Client: The target is a DUF721 domain-containing protein from Bacteroidales, possibly just one domain of it: MVRKSNTLSLGEAIKEFLDQYKHKDKINEAVIISSWSAVMGPNITKLTNDVYFKNGKLIVQLKSPTLRQELLMQRSKITEALNKHLGSNRIKGIVLR

The starting nanobody, numbered sequentially along its chain, is: QVKLQESGGGLVQPGGSLRLSCASSVPLSNFYRLGWYRQAPGKQRELVAGIMGEVIPNYADSVKGRFTISRDDAKNTVFLQMNSLTTEDTAVYYCNARAVRNGERVDYWGQGTQVTVSS

In silico complex, binder last:
């Protein structure tokens, strides 16, 4: 139970904290970039050369053309999963290189 | 060497449920995609459900809302929970795992488990 009626719940407090951090581009970028490994798992992460965030897009460089082709088929689902993990719609799309 | 072993198939009445299991001889983290396929008599093998990465499921339209794929990395096991079964779900179900080895896609398959939905 919160201590009074205007006290935020844990969920509301986390959301306010994250909203403040959304305005600090470098911190937000680090969280966004880390979502790749969290969602895609160790096998795909091991096959990933680089991840960065630019102009609303997560840019991912992959070691394997075969893996890149497989992931291209699932771009919208991957984007949805990343945003679900982040709790936002910050990622407008992914670019697979 | 990678081995996949399915279990949990059998005979079930329409509307019933079954849970298929697929045990892997290696950690599931060795694979970038895990899945279940099925093949009914006279039909081509078709994707039923898959997991890309850790958490990205994909389902055939015919099973969406009724089937759930999941994984337990501690047990090296992939599951397919099948609810509200119909006779159209009768098939041999195959476990599949995908990896990249030497730059190429490699698919590993189990031997299959029969699921029969019949009154």
């Amino acid at each position: 139970m919160v201590r009074k009626s205007n006290t935020l719940s844990l969920g509301e407090a986390i959301k306010e904290f994250l909203d403040q951090y959304k305005h600090k581009d470098k911190i937000n970028e680090a969280v966004i970039i880390s979502s790749w490994s969290a969602v895609m798992g160790p096998n795909i992460t091991k096959l990933t050369n680089d991840v960065y965030f630019k102009n609303g897009k997560l840019i991912v460089q992959l070691k394997s053309p075969t893996l890149r082709q497989e992931l291209l088929m699932q771009r919208s689902k991957i984007t949805e999963a990343l945003n679900k993990h982040l709790g936002s719609n910050r990622i407008k799309g992914i670019v697979l290189r | 060497q990678v081995k996949l072993q399915e279990s949990g198939g059998g005979l079930v009445q329409p509307g019933g449920s079954l849970r298929l299991s697929c045990a892997s001889s290696v950690p599931l983290s060795n694979f970038y995609r895990l899945g279940w396929y099925r093949q009914a008599p006279g039909k081509q093998r078709e994707l039923v459900a898959g997991i890309m990465g850790e958490v990205i499921p994909n389902y055939a339209d015919s099973v969406k809302g009724r089937f759930t794929i999941s994984r337990d990395d501690a047990k090296n096991t992939v599951f397919l929970q099948m609810n509200s079964l119909t006779t159209e779900d009768t098939a041999v179900y195959y476990c599949n795992a995908r990896a990249v080895r030497n730059g190429e896609r490699v698919d590993y398959w189990g031997q299959g488990t029969q699921v029969t939905v019949s009154s």

Where do they meet?

Consultant: The site is mostly helical, spanning target residues A38 to L47 and S64 to A81. It combines hydrophobic side chains, including V39, M40, L67, L71 and I78, with polar N43 and charged E70 and K77. Every structure and outcome here is a computational prediction, not a measurement.

Client: The first round is Y32Q+R98Y. What do those binder residues touch?

Consultant: Y32 in CDR1 lies against target I44, L67 and E70 and makes a backbone hydrogen bond with N43. R98 in CDR3 forms a salt bridge with E70. The pair ranks far worse. No reliable binding arrangement emerges, and the mutations' effects cannot be separated.

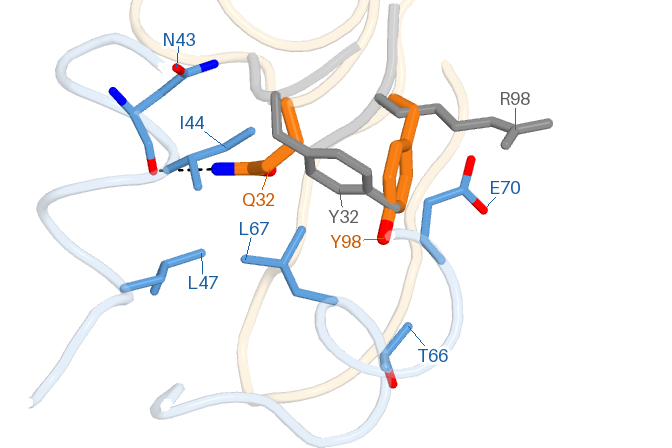
Y32Q+R98Y near target N43, I44, L67 and E70, with old side chains gray, new ones orange and target residues blue. Only one of the repeated predictions is pictured each time, with dashes for its possible hydrogen bonds; a bond that most other predictions lack is treated as absent in the text.

Client: And R98Y alone?

Consultant: Replacing E70's partner is predicted to impair binding severely, even with Y32 intact. Tyrosine only grazes E70, and probably fails because it brings bulk without positive charge.

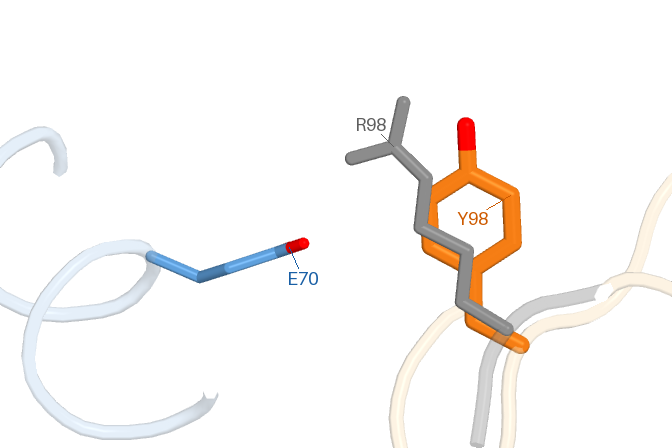
R98Y beside target E70.

Client: What about E54M in CDR2?

Consultant: E54 touches target G41 and hydrogen-bonds to V39, backbone to backbone. The mutation is predicted to improve binding, giving the best design so far. Methionine keeps those contacts and also rests against V39, which plausibly prefers an uncharged, greasy neighbor. Binder Y32 also gains a hydrogen bond to E70.

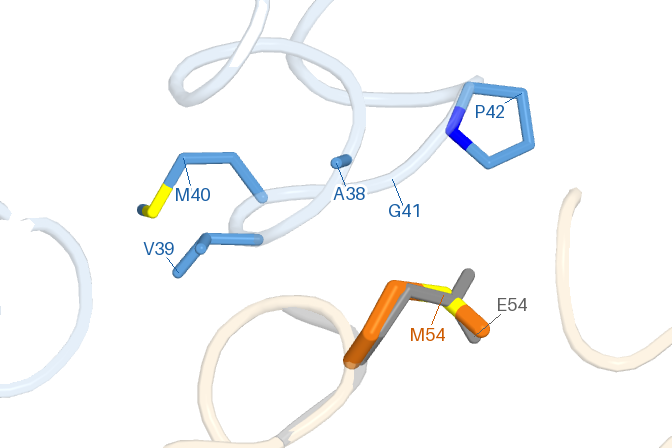
E54M beside target V39, G41 and their neighbors.

Client: With M54 carried forward, how does Y32H fare?

Consultant: Y32 now has that bond alongside its contacts with I44 and L67. Histidine ranks about the same. It preserves these interactions and touches N43, so a smaller ring seems adequate, although binder R105 loses its salt bridge to E70.

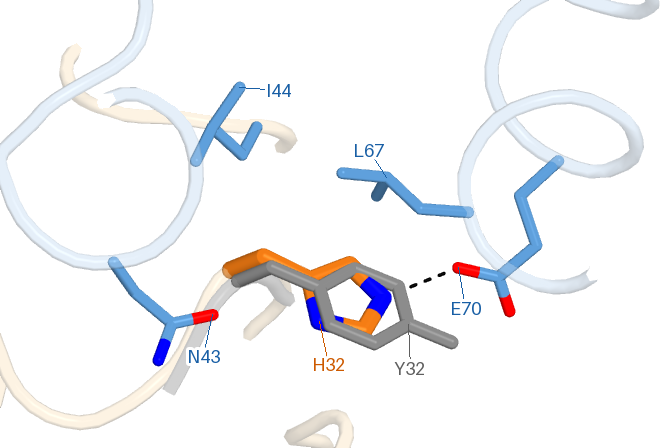
Y32H among target N43, I44, L67 and E70.

Client: Next is N30S+G103L.

Consultant: N30 in CDR1 has a backbone hydrogen bond with target N43, while G103 in CDR3 skims S64 and T66. Expected affinity is essentially unchanged. Serine keeps the bond. Leucine contacts target K63 and S64, with a backbone hydrogen bond to the latter, but the pair brings no net gain.

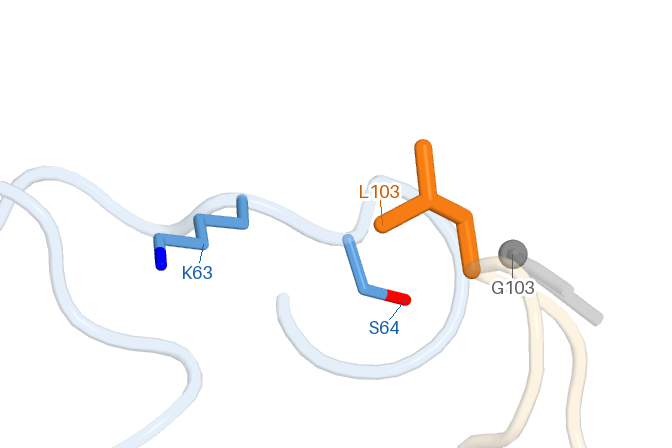
G103L beside target K63 and S64.

Client: And S29G+V55G?

Consultant: S29 in CDR1 touches target P42, and V55 in CDR2 touches V39. Removing both side chains leaves the ranking about level. G55 has no lasting contact, but backbone hydrogen bonds appear from G29 to N43 and from binder P57 to K77, perhaps compensating.

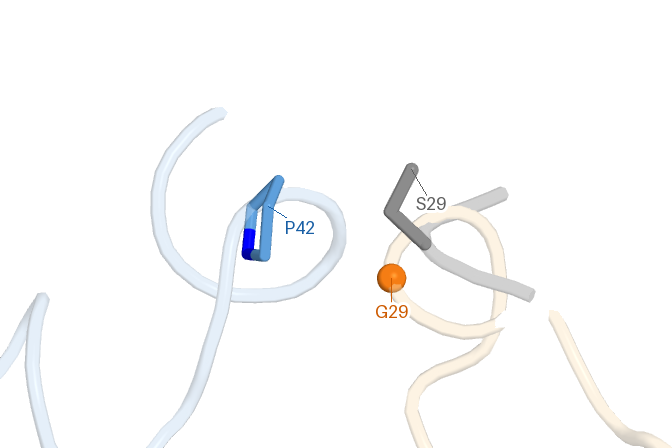
S29G near target P42.

Client: What happens with Y32F+V55Y?

Consultant: Y32 hydrogen-bonds to E70, and V55 leans on V39. Little change in binding is predicted. Phenylalanine loses that bond but retains the packing and makes a backbone hydrogen bond with N43, while Y55 still meets V39. The ring at 32 appears to matter more than its hydroxyl.

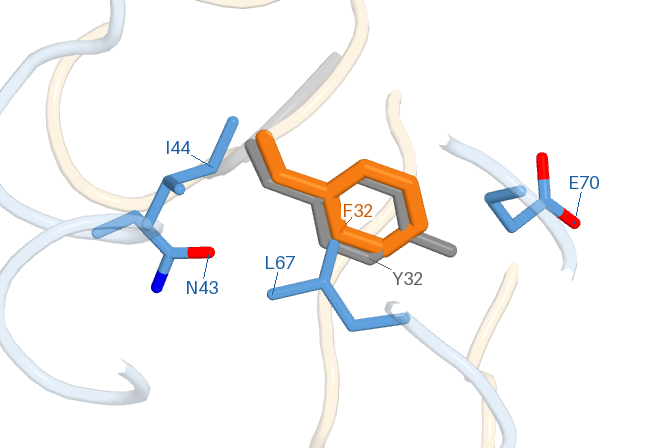
Y32F among target N43, I44, L67 and E70.

Client: How about F31Y+M54E?

Consultant: F31 in CDR1 brushes N43, and M54 sits against V39 and G41. Together the mutations are expected to reduce affinity. Both new residues keep the same contacts, which leaves the drop unexplained. Restoring glutamate's charge is the likelier cause, given E54M earlier, but F31Y may contribute.

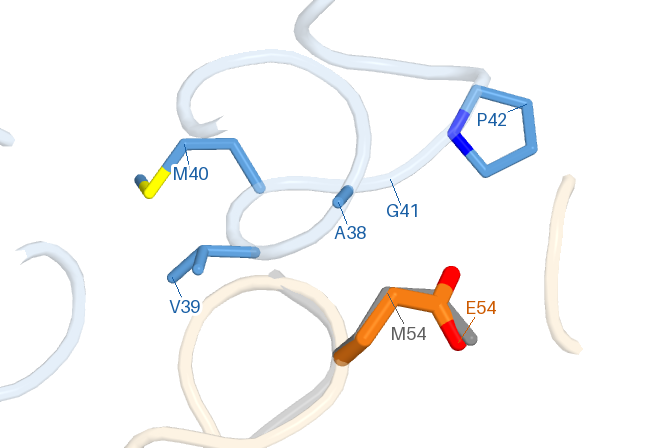
M54E beside target V39, G41 and their neighbors.

Client: Then N30L?

Consultant: N30's contact is its backbone bond with N43. The variant ranks much the same. Leucine keeps the bond, presumably because it does not depend on this side chain.

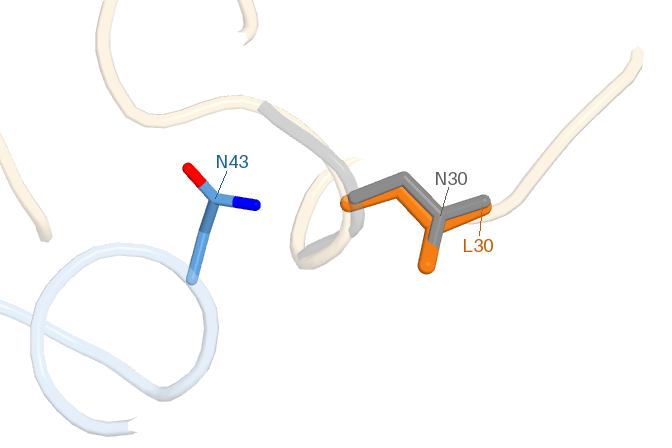
N30L beside target N43.

Client: What about N30S+R98G?

Consultant: These alter one residue bonded to N43 and another paired with E70. The combination is predicted to impair binding. S30 keeps its bond, but G98 loses touch with the target, and the design falls behind even though binder R33 pairs with E70 and R105 reaches T66. Since N30S was tolerated in an earlier pair, losing R98 is the likely cause.

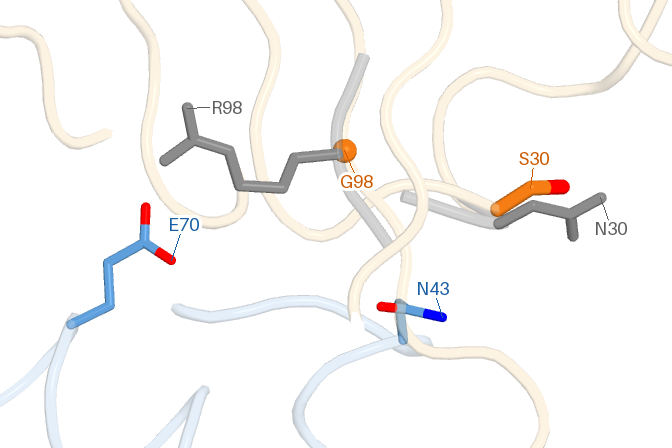
N30S+R98G near target N43 and E70.

Client: And Y32N+R98V?

Consultant: Both original residues engage E70, with Y32 also covering I44 and L67. This design ranks worse. N32 hydrogen-bonds to N43 and touches I44 but leaves L67 and E70, V98 makes no stable contact, and N30's bond disappears. Gains at binder M52 and G103 apparently cannot offset this, though neither mutation is isolated.

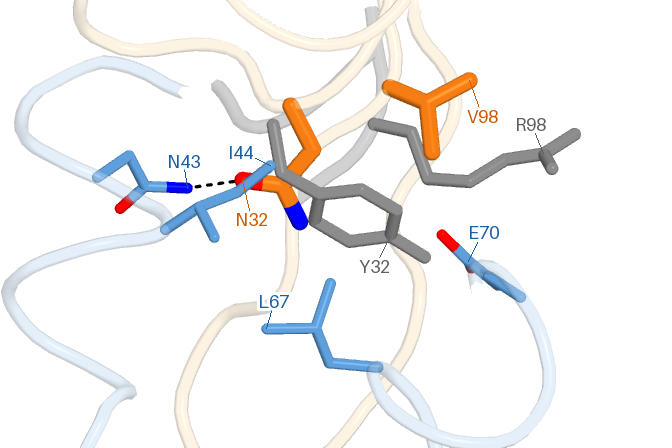
Y32N+R98V near target N43, I44, L67 and E70.

Client: What does M52L do?

Consultant: M52 in CDR2 rests on target L71. Leucine is expected to enhance affinity, making this the best design so far. It contacts M40, Q74 and I78 as well as L71, suggesting that its branched shape fits this largely hydrophobic patch more snugly.

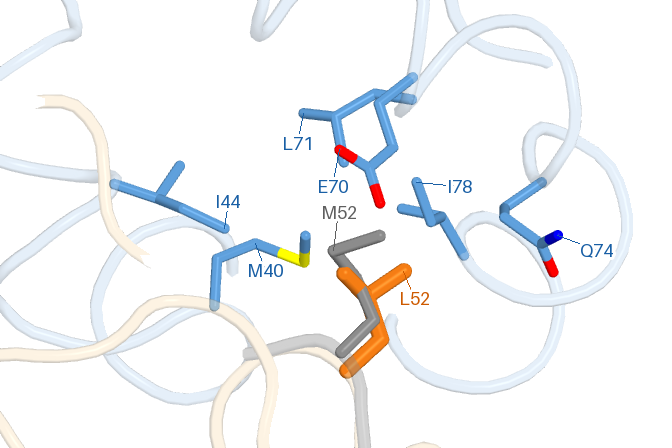
M52L among target M40, L71, Q74 and I78.

Client: Keeping L52 and M54, what about I56L?

Consultant: I56 in CDR2 nestles among target V39, M40, K77, I78 and A81. The swap ranks worse. Leucine loses V39, although binder V55 now touches it and G103 gains a backbone bond to T66. With size unchanged, the position of the branch probably matters.

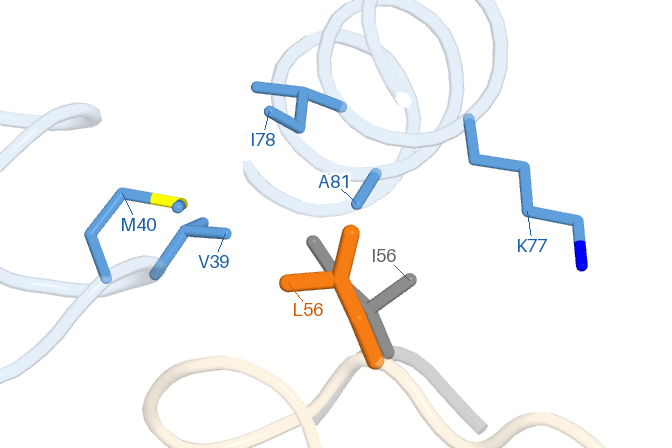
I56L among target V39, M40, K77, I78 and A81.

Client: Next is P57T+V100I.

Consultant: P57 in CDR2 lightly touches K77, and V100 in CDR3 meets target L47. The pair is predicted to improve binding and becomes the best design so far. T57 makes a backbone hydrogen bond with K77, and binder N58 settles against that lysine. I100 reaches T66 and L67 besides L47. Either the added bond or the fuller packing could account for the gain.

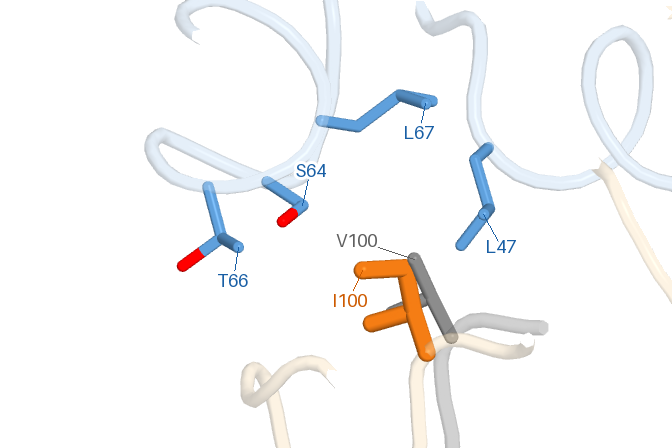
V100I near target L47, S64, T66 and L67.

Client: With those retained, how does I56W fare?

Consultant: I56 still occupies its pocket between V39, M40 and the helix bearing I78. Tryptophan is expected to reduce affinity sharply. It touches only K77, which loses its bond with T57 and its packing with N58. The large ring probably cannot fit and displaces the neighboring residues.

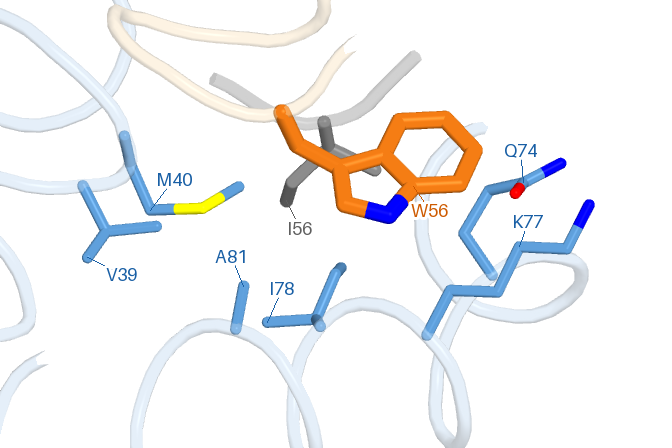
I56W near target V39, M40, K77, I78 and A81.

Client: And G103N?

Consultant: G103 has a backbone hydrogen bond with T66. The ranking hardly moves, so glycine stays. Asparagine keeps the bond, and its side chain seems to add nothing.

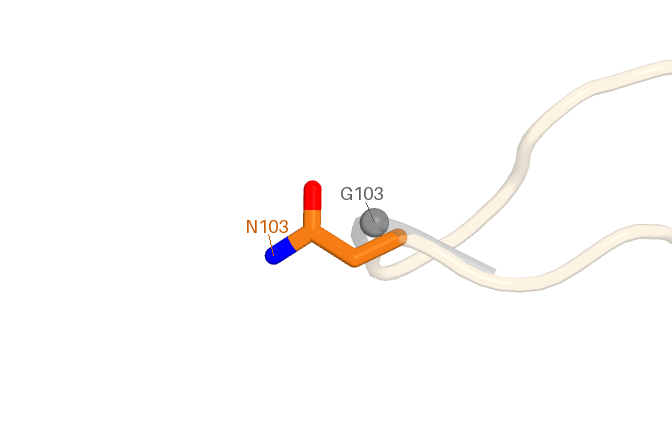
G103N, with no target residue close enough to be drawn.

Client: Which design is best overall?

Consultant: The one carrying M52L+E54M+P57T+V100I. It ranks far better than the start, and its interface is confidently predicted: QVKLQESGGGLVQPGGSLRLSCASSVPLSNFYRLGWYRQAPGKQRELVAGILGMVITNYADSVKGRFTISRDDAKNTVFLQMNSLTTEDTAVYYCNARAIRNGERVDYWGQGTQVTVSS

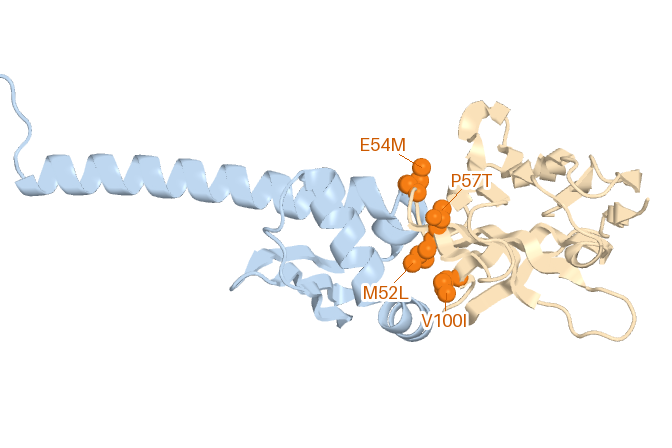
The final complex, with the target pale blue, the binder pale orange and side chains that differ from the start as orange spheres.

Client: So what does this target want from a binder?

Consultant: The predictions favor closely fitted hydrophobic side chains in CDR2: leucine at 52 against target M40, L71 and I78, methionine at 54 beside V39, and isoleucine at 56 reaching V39, M40 and I78. They also favor T57 and I100, though only tested together, contacting K77 and the L47 patch respectively.

Target E70 is best served by arginine at binder position 98, with R105 alongside. An aromatic ring at 32 suits I44 and L67, whether tyrosine, histidine or phenylalanine. Binder positions 29, 30, 55 and 103 appear tolerant of the mutations tried.

Avoid glutamate at 54, leucine or especially tryptophan at 56, and replacing R98, since every design without it ranks worse.